# Mutating a nanobody against an AlpA family phage regulatory protein

The site on this Burkholderiaceae AlpA family phage regulatory protein offers few charged side chains to pair with. It consists largely of prolines, alanines, leucines and aromatic rings, alongside exposed backbone. A binder has to fit this greasy surface while satisfying the polar backbone groups it covers.

Target sequence: MATKVAIAQPAGGASLPTPEALPADGFTRWSGLKAFVPFSRETLRKRELEGRFPRRVHLGSARCAAWPNREIHRWLSDPAGYRAPEAA

Starting nanobody (VHH): QVQLVESGGGLVQAGGSLRLSCAASGFTERILEVYWYRQAPGKEREWVAAINIGTGYTRYADSVKGRFTISRDNAKNTVYLQMNSLKPEDTAVYYCNVLAIDSGGTLYSYWGQGTQVTVSA

Computed backbone of the complex, before any changes:
């Protein structure tokens, strides 16, 4: 959703806007992730703590949270069965 | 070219039902998830329901559980939202959102243009 692109679109026949993309590798911050997950940031945190959603990592500072793209892909492939990897 | 077409919206009295459709065509990517969102005037867009195309797993927002059902017809490449026991609070533009993955592993989030649902008291 990258903000408000879909809100003002005309009915019918118009071409679709450029889709949001999430690469196979790397990390995605909340601003990009929200276009790919069907729940609030608060719900995401709860699922994350339960091991039912990929664990965030902090990039450079405690305020710069991001999620590994490979884990987001795993979750989307099987949301019900997803289990976050255990630390070895 | 990629197209997402929502249909089935309209005006209905409270307690009534509508069935929305989201027909997808032109995708070269593999569709993974389909979401329904809605947005009422002056409010933020909110998530309503989701279905995983590969597994059939469904999820719903608390405000619609027991009243709405998301389903798929993979042969027609179409996802439906059956909306029962409609309330005036359900009035909104409903959007179909498709998550698809290409051969290189990149995910894309596509949005339809929306269909208006109006529930009169």
């Amino acid at each position: 959703m990258a903000t408000k692109v879909a809100i003002a679109q005309p009915a019918g026949g118009a071409s679709l806007p450029t889709p949001e993309a999430l690469p196979a590798d790397g990390f995605t911050r909340w601003s990009g992730l929200k276009a790919f997950v069907p729940f609030s940031r608060e719900t995401l945190r709860k699922r994350e703590l339960e091991g039912r959603f990929p664990r965030r990592v902090h990039l450079g500072s405690a305020r710069c949270a991001a999620w590994p793209n490979r884990e987001i892909h795993r979750w989307l492939s099987d949301p019900a069965g997803y289990r976050a990897p255990e630390a070895a | 070219q990629v197209q997402l077409v929502e249909s089935g919206g309209g005006l209905v009295q409270a307690g009534g039902s509508l069935r929305l459709s989201c027909a997808a065509s032109g995708f070269t990517e593999r569709i993974l998830e389909v979401y329904w969102y809605r947005q009422a005037p002056g409010k933020e867009r909110e998530w309503v329901a989701a279905i995983n195309i590969g597994t059939g797993y469904t999820r719903y927002a608390d405000s619609v559980k027991g009243r709405f059902t998301i389903s798929r017809d993979n042969a027609k490449n179409t996802v439906y939202l059956q909306m029962n026991s409609l309330k005036p609070e359900d009035t909104a533009v409903y959007y179909c959102n498709v998550l698809a993955i290409d051969s290189g592993g990149t995910l894309y989030s596509y949005w339809g243009q929306g269909t208006q649902v109006t529930v009169s008291a």

Numbering runs sequentially along each chain and follows no antibody scheme. Every structure and binding effect described here comes from calculation, not experiment. Each variant is built on and compared with the working design, the best one so far. Mutated positions always belong to the binder.

## E33V/L107A

E33 in CDR1 rests on target L76. L107 in CDR3 pairs its backbone with target L22 and packs against target L22, H73 and L76. Predicted affinity is essentially unchanged, and the starting design stays. The variant has no reliable pose, so the new contacts are unknown.

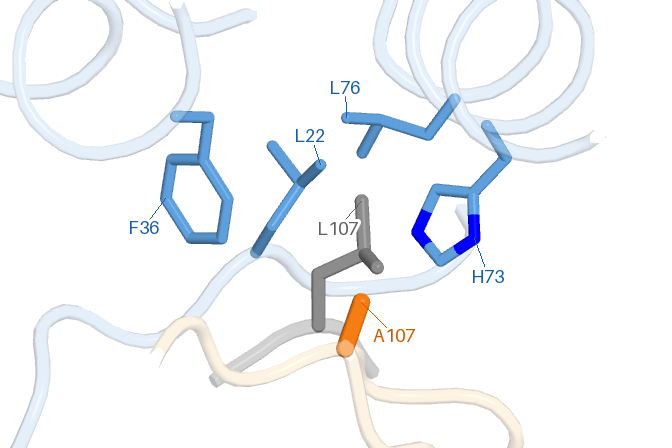
L107A near target L22, F36, H73 and L76, with the old side chain gray, the new one orange and target residues blue. Here and below, any dashes link polar atoms that lie close in one sampled model; the description keeps to bonds found in a majority of the models.

## L99F

L99 in CDR3 lies against target F36 and L76. With phenylalanine there, the nanobody is predicted to bind worse. No dependable pose emerges, but the ring may be too bulky for this spot.

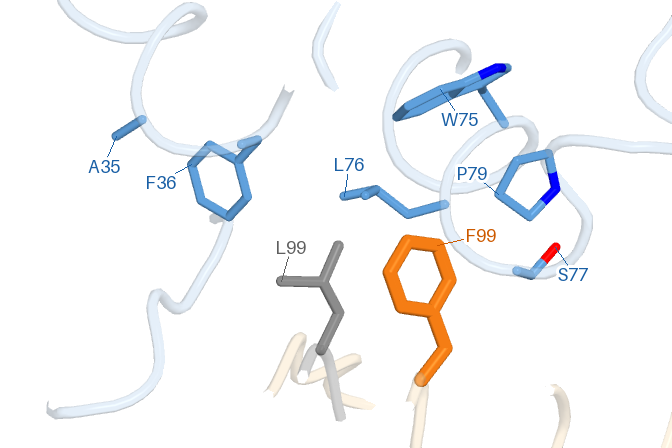
L99F beside target A35, F36, W75 and L76.

## Y35M/Y57V

Y35 in CDR1 grazes target F36, W75 and L76, while Y57 in CDR2 makes no consistent contact. The pair comes out behind in the prediction. Its placement is uncertain, and the sparse original contacts do not explain the loss.

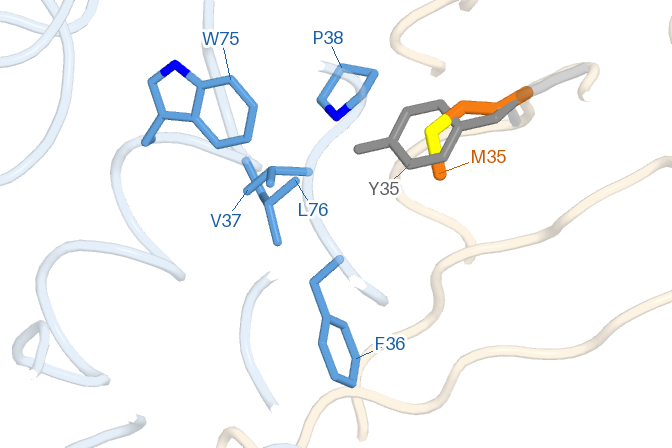
Y35M, overlaid on the earlier pose, near target F36, V37, P38 and L76.

## T106R/L107F

T106 in CDR3 touches target P23, and L107 sits against target L22, H73 and L76. Predicted affinity decreases. The model cannot place this variant with confidence; either larger side chain might crowd the interface.

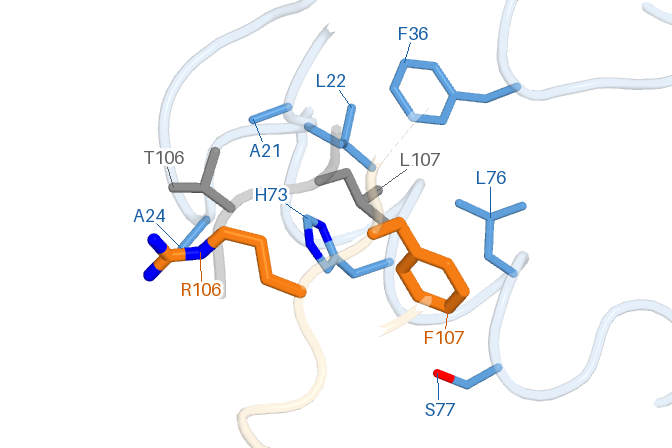
T106R/L107F near target A21, L22, F36, H73 and L76.

## E33L/N52T

E33 lies on target L76, and N52 in CDR2 only brushes target L76 and S77. This variant is predicted to bind better and becomes the working design. T52 now packs on target P79, while L33 barely reaches L76. Removing a charge and adding nonpolar surface plausibly suits this patch, though the two contributions cannot be separated.

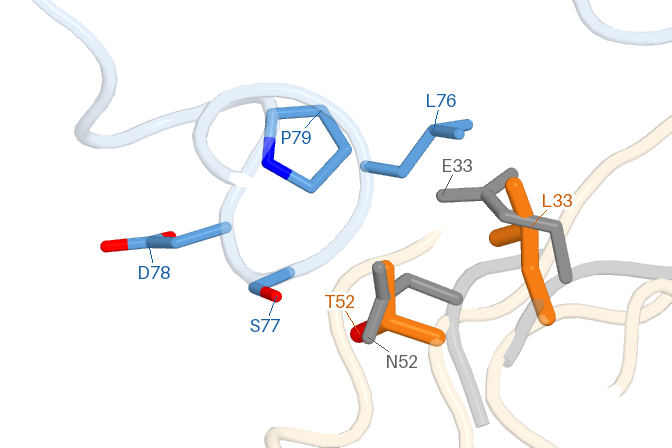
E33L/N52T beside target L76, S77, D78 and P79.

## L99I

In the working design, L99 packs only on target F36. Its isomer is predicted to be highly advantageous, and L99I is carried forward. I99 reaches both F36 and L76 of the target. Since size and hydrophobicity hardly change, the likely cause is shape: branching closer to the backbone may fit better between the two.

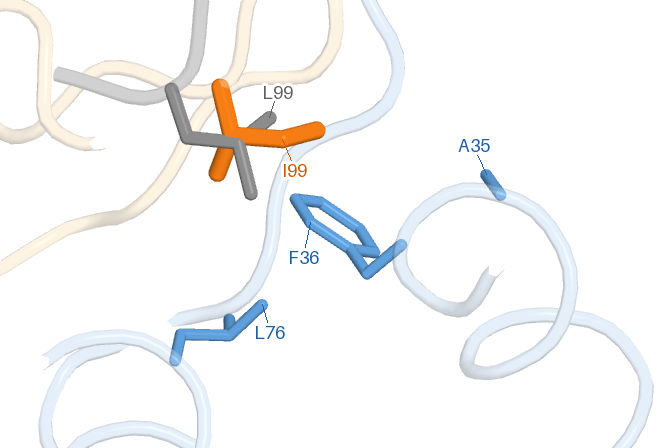
L99I with target A35, F36 and L76.

## Y57L/Y110N

Y57 now rests on target A80, and Y110 in CDR3 on target P19. Predicted affinity decreases sharply. The pose shifts, L57 finds no steady partner, N110 only skims P19, and binder Y108 loses P19 too. Aromatic rings pack well on proline, so losing Y110 may loosen this edge, although Y57L could contribute.

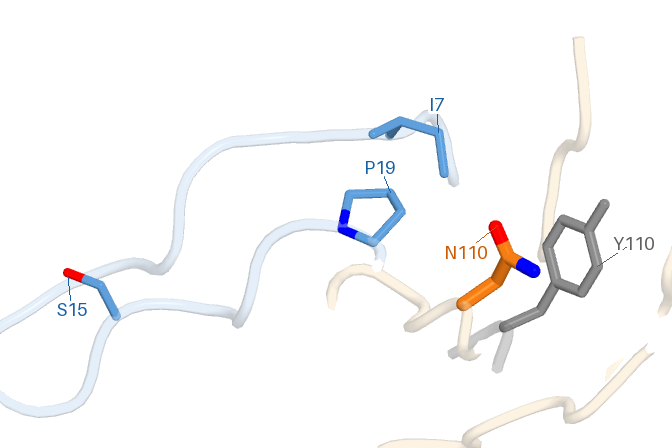
Y110N near target I7, S15 and P19.

## L33P/Y35S/S109P

L33 touches target L76. Y35 hydrogen-bonds to the backbone of target F36 and packs on target F36 and P38. S109 in CDR3 pairs backbones with target E20, hydrogen-bonds to the backbone of target A35, and contacts target A35 and F36.

The combination is predicted to be severely damaging, and it yields no reliable pose. Proline lacks both serine's hydroxyl and its backbone NH, and serine at 35 lacks tyrosine's reach, so several anchors may fail together.

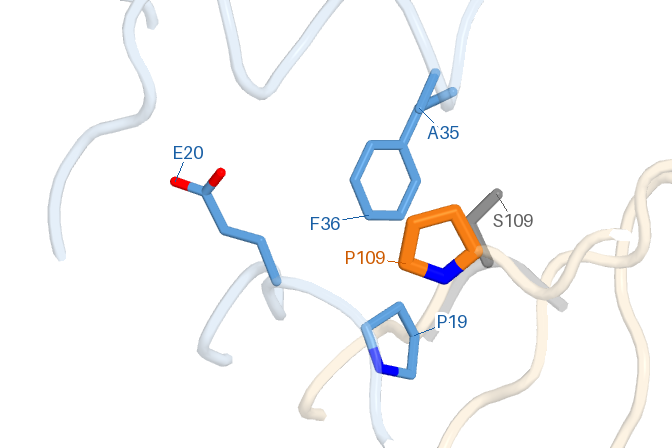
S109P beside target P19, E20, A35 and F36.

## R59K/T106W/Y108P

R59 in CDR2 sits near the like-charged target R47, T106 touches target P23, and Y108 in CDR3 covers target P19 and A21. The variant comes out far behind in the prediction, with its pose unresolved. Proline could distort the backbone between the paired residues 107 and 109, but the other mutations may also matter.

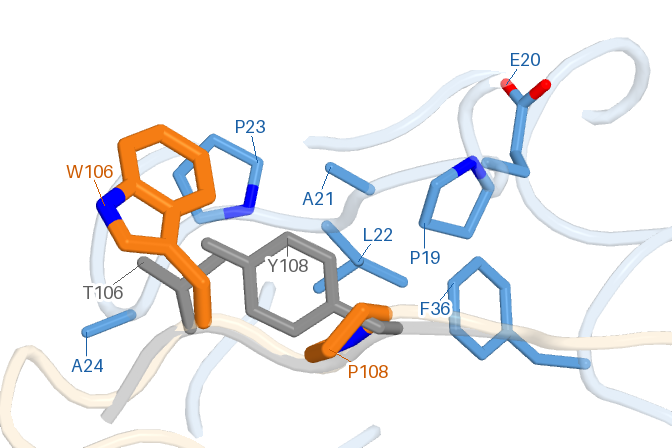
T106W/Y108P, overlaid on the earlier pose, along target P19 to A24.

## Y108F/S109Y

Y108 packs on target P19 and A21, while S109 hydrogen-bonds to target E20 and A35. The nanobody is predicted to bind much worse. No trustworthy pose is available, but Y108F removes only a hydroxyl, making the added bulk at 109 the likelier cause.

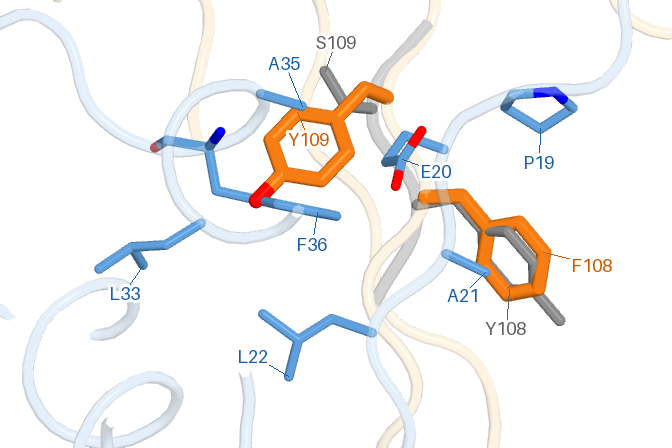
Y108F/S109Y, overlaid on the earlier pose, near target P19, E20, A35 and F36.

## Y108L

Here only Y108, lying on target P19 and A21, changes. Leucine is predicted to be tolerated, with no clear gain, so the working design keeps tyrosine. L108 makes the same contacts, suggesting that nonpolar packing suffices here without a ring.

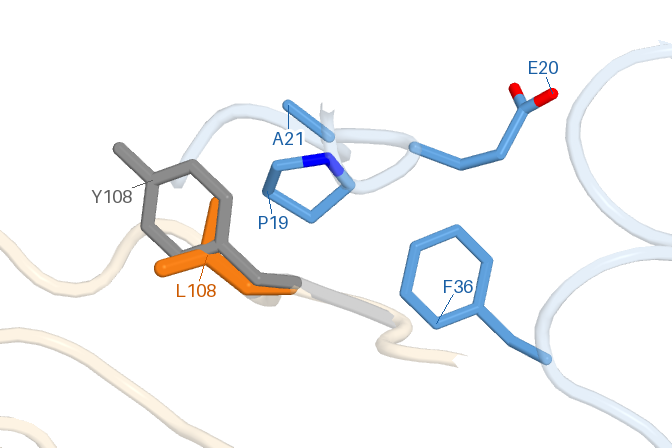
Y108L with target P19, E20, A21 and F36.

## S109F

S109 tucks against target A35 and F36 and bonds to the backbones of target E20 and A35. Phenylalanine is predicted to be very harmful, and the variant cannot be placed reliably. The ring probably finds no room and cannot replace the hydroxyl's hydrogen bond, which would also account for Y108F/S109Y if tyrosine is similarly too large.

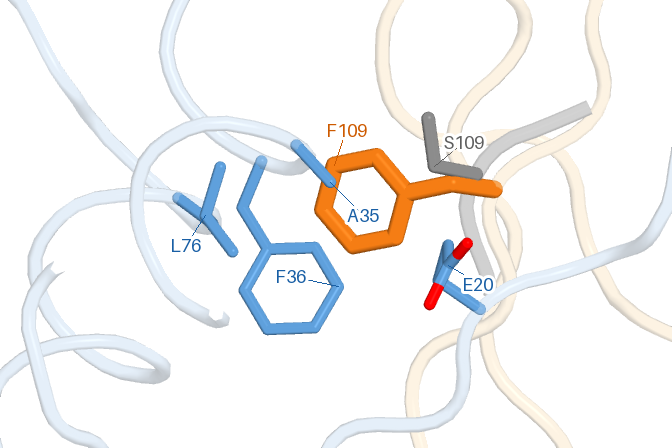
S109F near target E20, A35, F36 and L76.

## L107R

L107 pairs with the backbone of target L22 and now packs among target L22, F36, H73 and L76. Predicted affinity decreases steeply with arginine. The pose is uncertain, but a long, charged side chain is probably costly to bury among these mostly nonpolar neighbors.

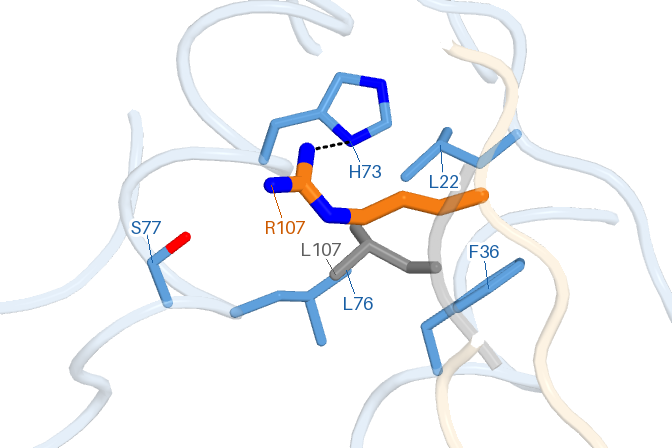
L107R among target L22, F36, H73 and L76.

## R59Y

R59 lies close to target R47, a potentially repulsive pairing. Tyrosine comes out behind in the prediction. Y59 removes the like charge, packs on target A80 and hydrogen-bonds to its backbone, so the contacts do not explain this result.

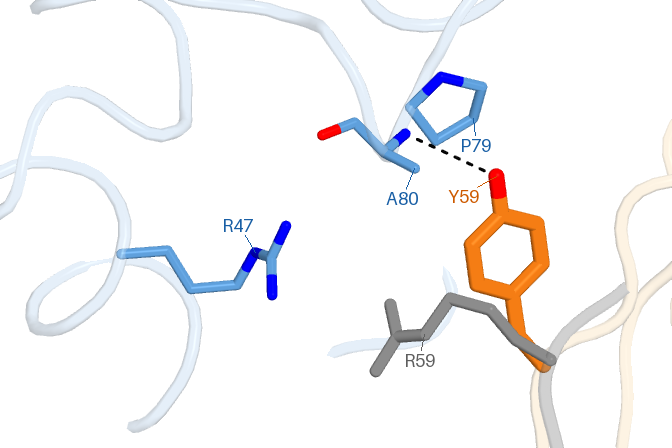
R59Y near target R47, P79 and A80.

## Y35I

Y35 hydrogen-bonds to the backbone of target F36 and packs on target F36 and P38. Isoleucine is predicted to be strongly damaging. I35 keeps only P38 and the pose shifts: binder W47 gains target F39, while binder I99 loses target L76. Tyrosine's length and hydroxyl likely help hold the nanobody in register.

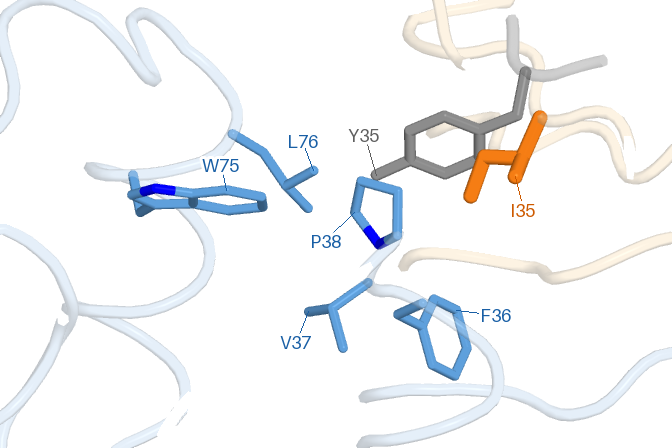
Y35I beside target F36, V37, P38 and L76.

## Y57N/L107A/Y108L

Y57 touches target A80, L107 contacts target L22, F36, H73 and L76, and Y108 lies on target P19 and A21. Predicted affinity increases, and all three mutations enter the working design.

N57 barely meets A80. A107 keeps the backbone pairing with target L22 but packs only on F36, and L108 retains P19 and A21. Elsewhere, binder L33 gains target P79 and binder T106 gains target A21. Smaller side chains may let the nanobody settle closer. Y108L alone was neutral in the prediction, but no single mutation can be credited.

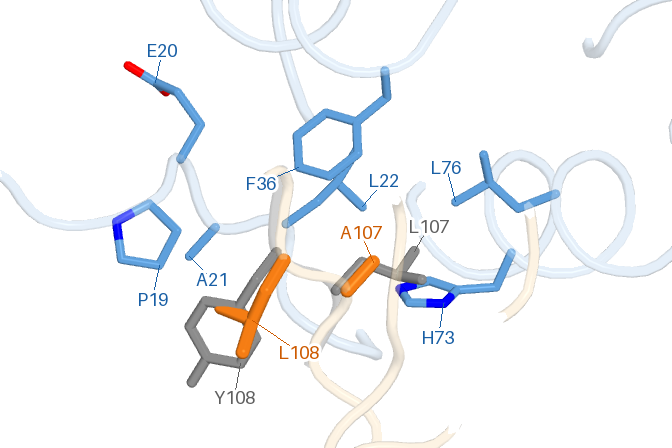
L107A/Y108L near target P19, A21, L22, F36, H73 and L76.

## A107F/L108Y

A107 pairs with target L22 and touches target F36, while L108 covers target P19 and A21. This variant is predicted to bind far worse. F107 keeps both contacts and adds target H73 and L76, and Y108 matches leucine's contacts, but binder T106 loses target A21. Since tyrosine and leucine were interchangeable at 108 earlier, the ring at 107 is the likelier problem, perhaps wedging the loop outward.

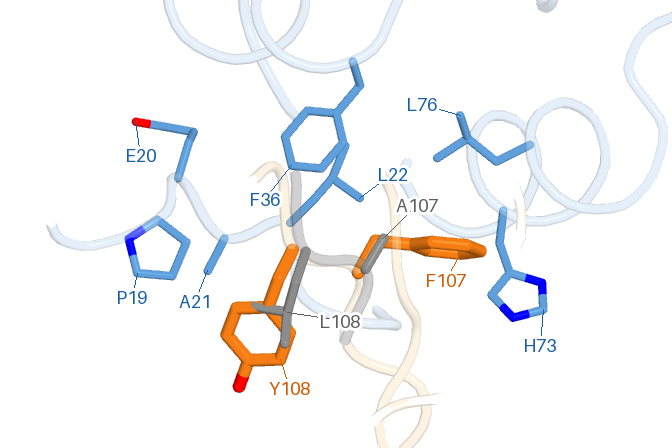
A107F/L108Y near target P19, A21, L22, F36, H73 and L76.

## N97Y/T106M/A107N

N97 in CDR3 grazes target A35, T106 packs on target A21 and P23, and A107 meets target L22 and F36. The trio comes out far behind in the prediction and has no dependable pose. All three side chains grow, so crowding is plausible, as is a cost for burying the amide of N107.

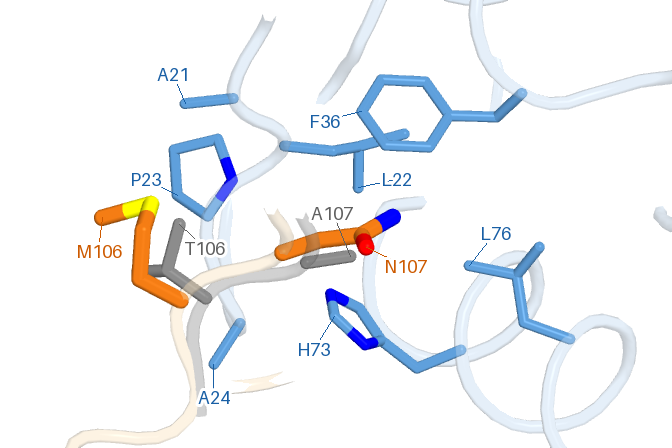
T106M/A107N, overlaid on the earlier pose, near target A21, L22, P23 and F36.

## The resulting design

The best design carries E33L/N52T/Y57N/L99I/L107A/Y108L. It is predicted to bind far better than the start, and its interface is modelled with confidence.

Final sequence: QVQLVESGGGLVQAGGSLRLSCAASGFTERILLVYWYRQAPGKEREWVAAITIGTGNTRYADSVKGRFTISRDNAKNTVYLQMNSLKPEDTAVYYCNVIAIDSGGTALSYWGQGTQVTVSA

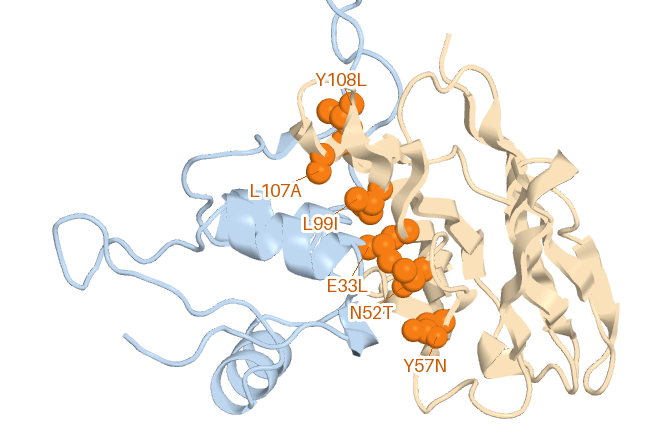
The final complex, with the target pale blue, the binder pale orange and the mutated side chains as orange spheres.

## What this target wants

The predictions favor a CDR3 that pairs backbones with target L22 and E20 through binder positions 107 and 109. Position 109 does best as serine, small and able to hydrogen-bond to target A35. Position 107 suits alanine or leucine, while 108 accepts leucine or tyrosine over target P19 and A21. Binder T106 and Y110 flank this stretch on target P23 and P19, though neither was changed alone.

Target F36 and L76 form the nonpolar center, where isoleucine at binder 99 is favored over leucine, and leucine over phenylalanine. Binder L32 and L33 add cover on L76, with L33 also reaching target P79. Binder Y35 is worth keeping for its packing and its hydrogen bond to the F36 backbone. Beside it, framework Y37 bonds to the backbone of target V37 and framework W47 packs on target P38.

The predictions argue against rings at 99, 107 and 109, arginine at 107, and shortening Y35. Proline within the paired stretch is also suspect, though it was tried only alongside other mutations. Extra contacts are no guarantee: the variants with Y59 and with F107 gained some and still fell behind in the prediction.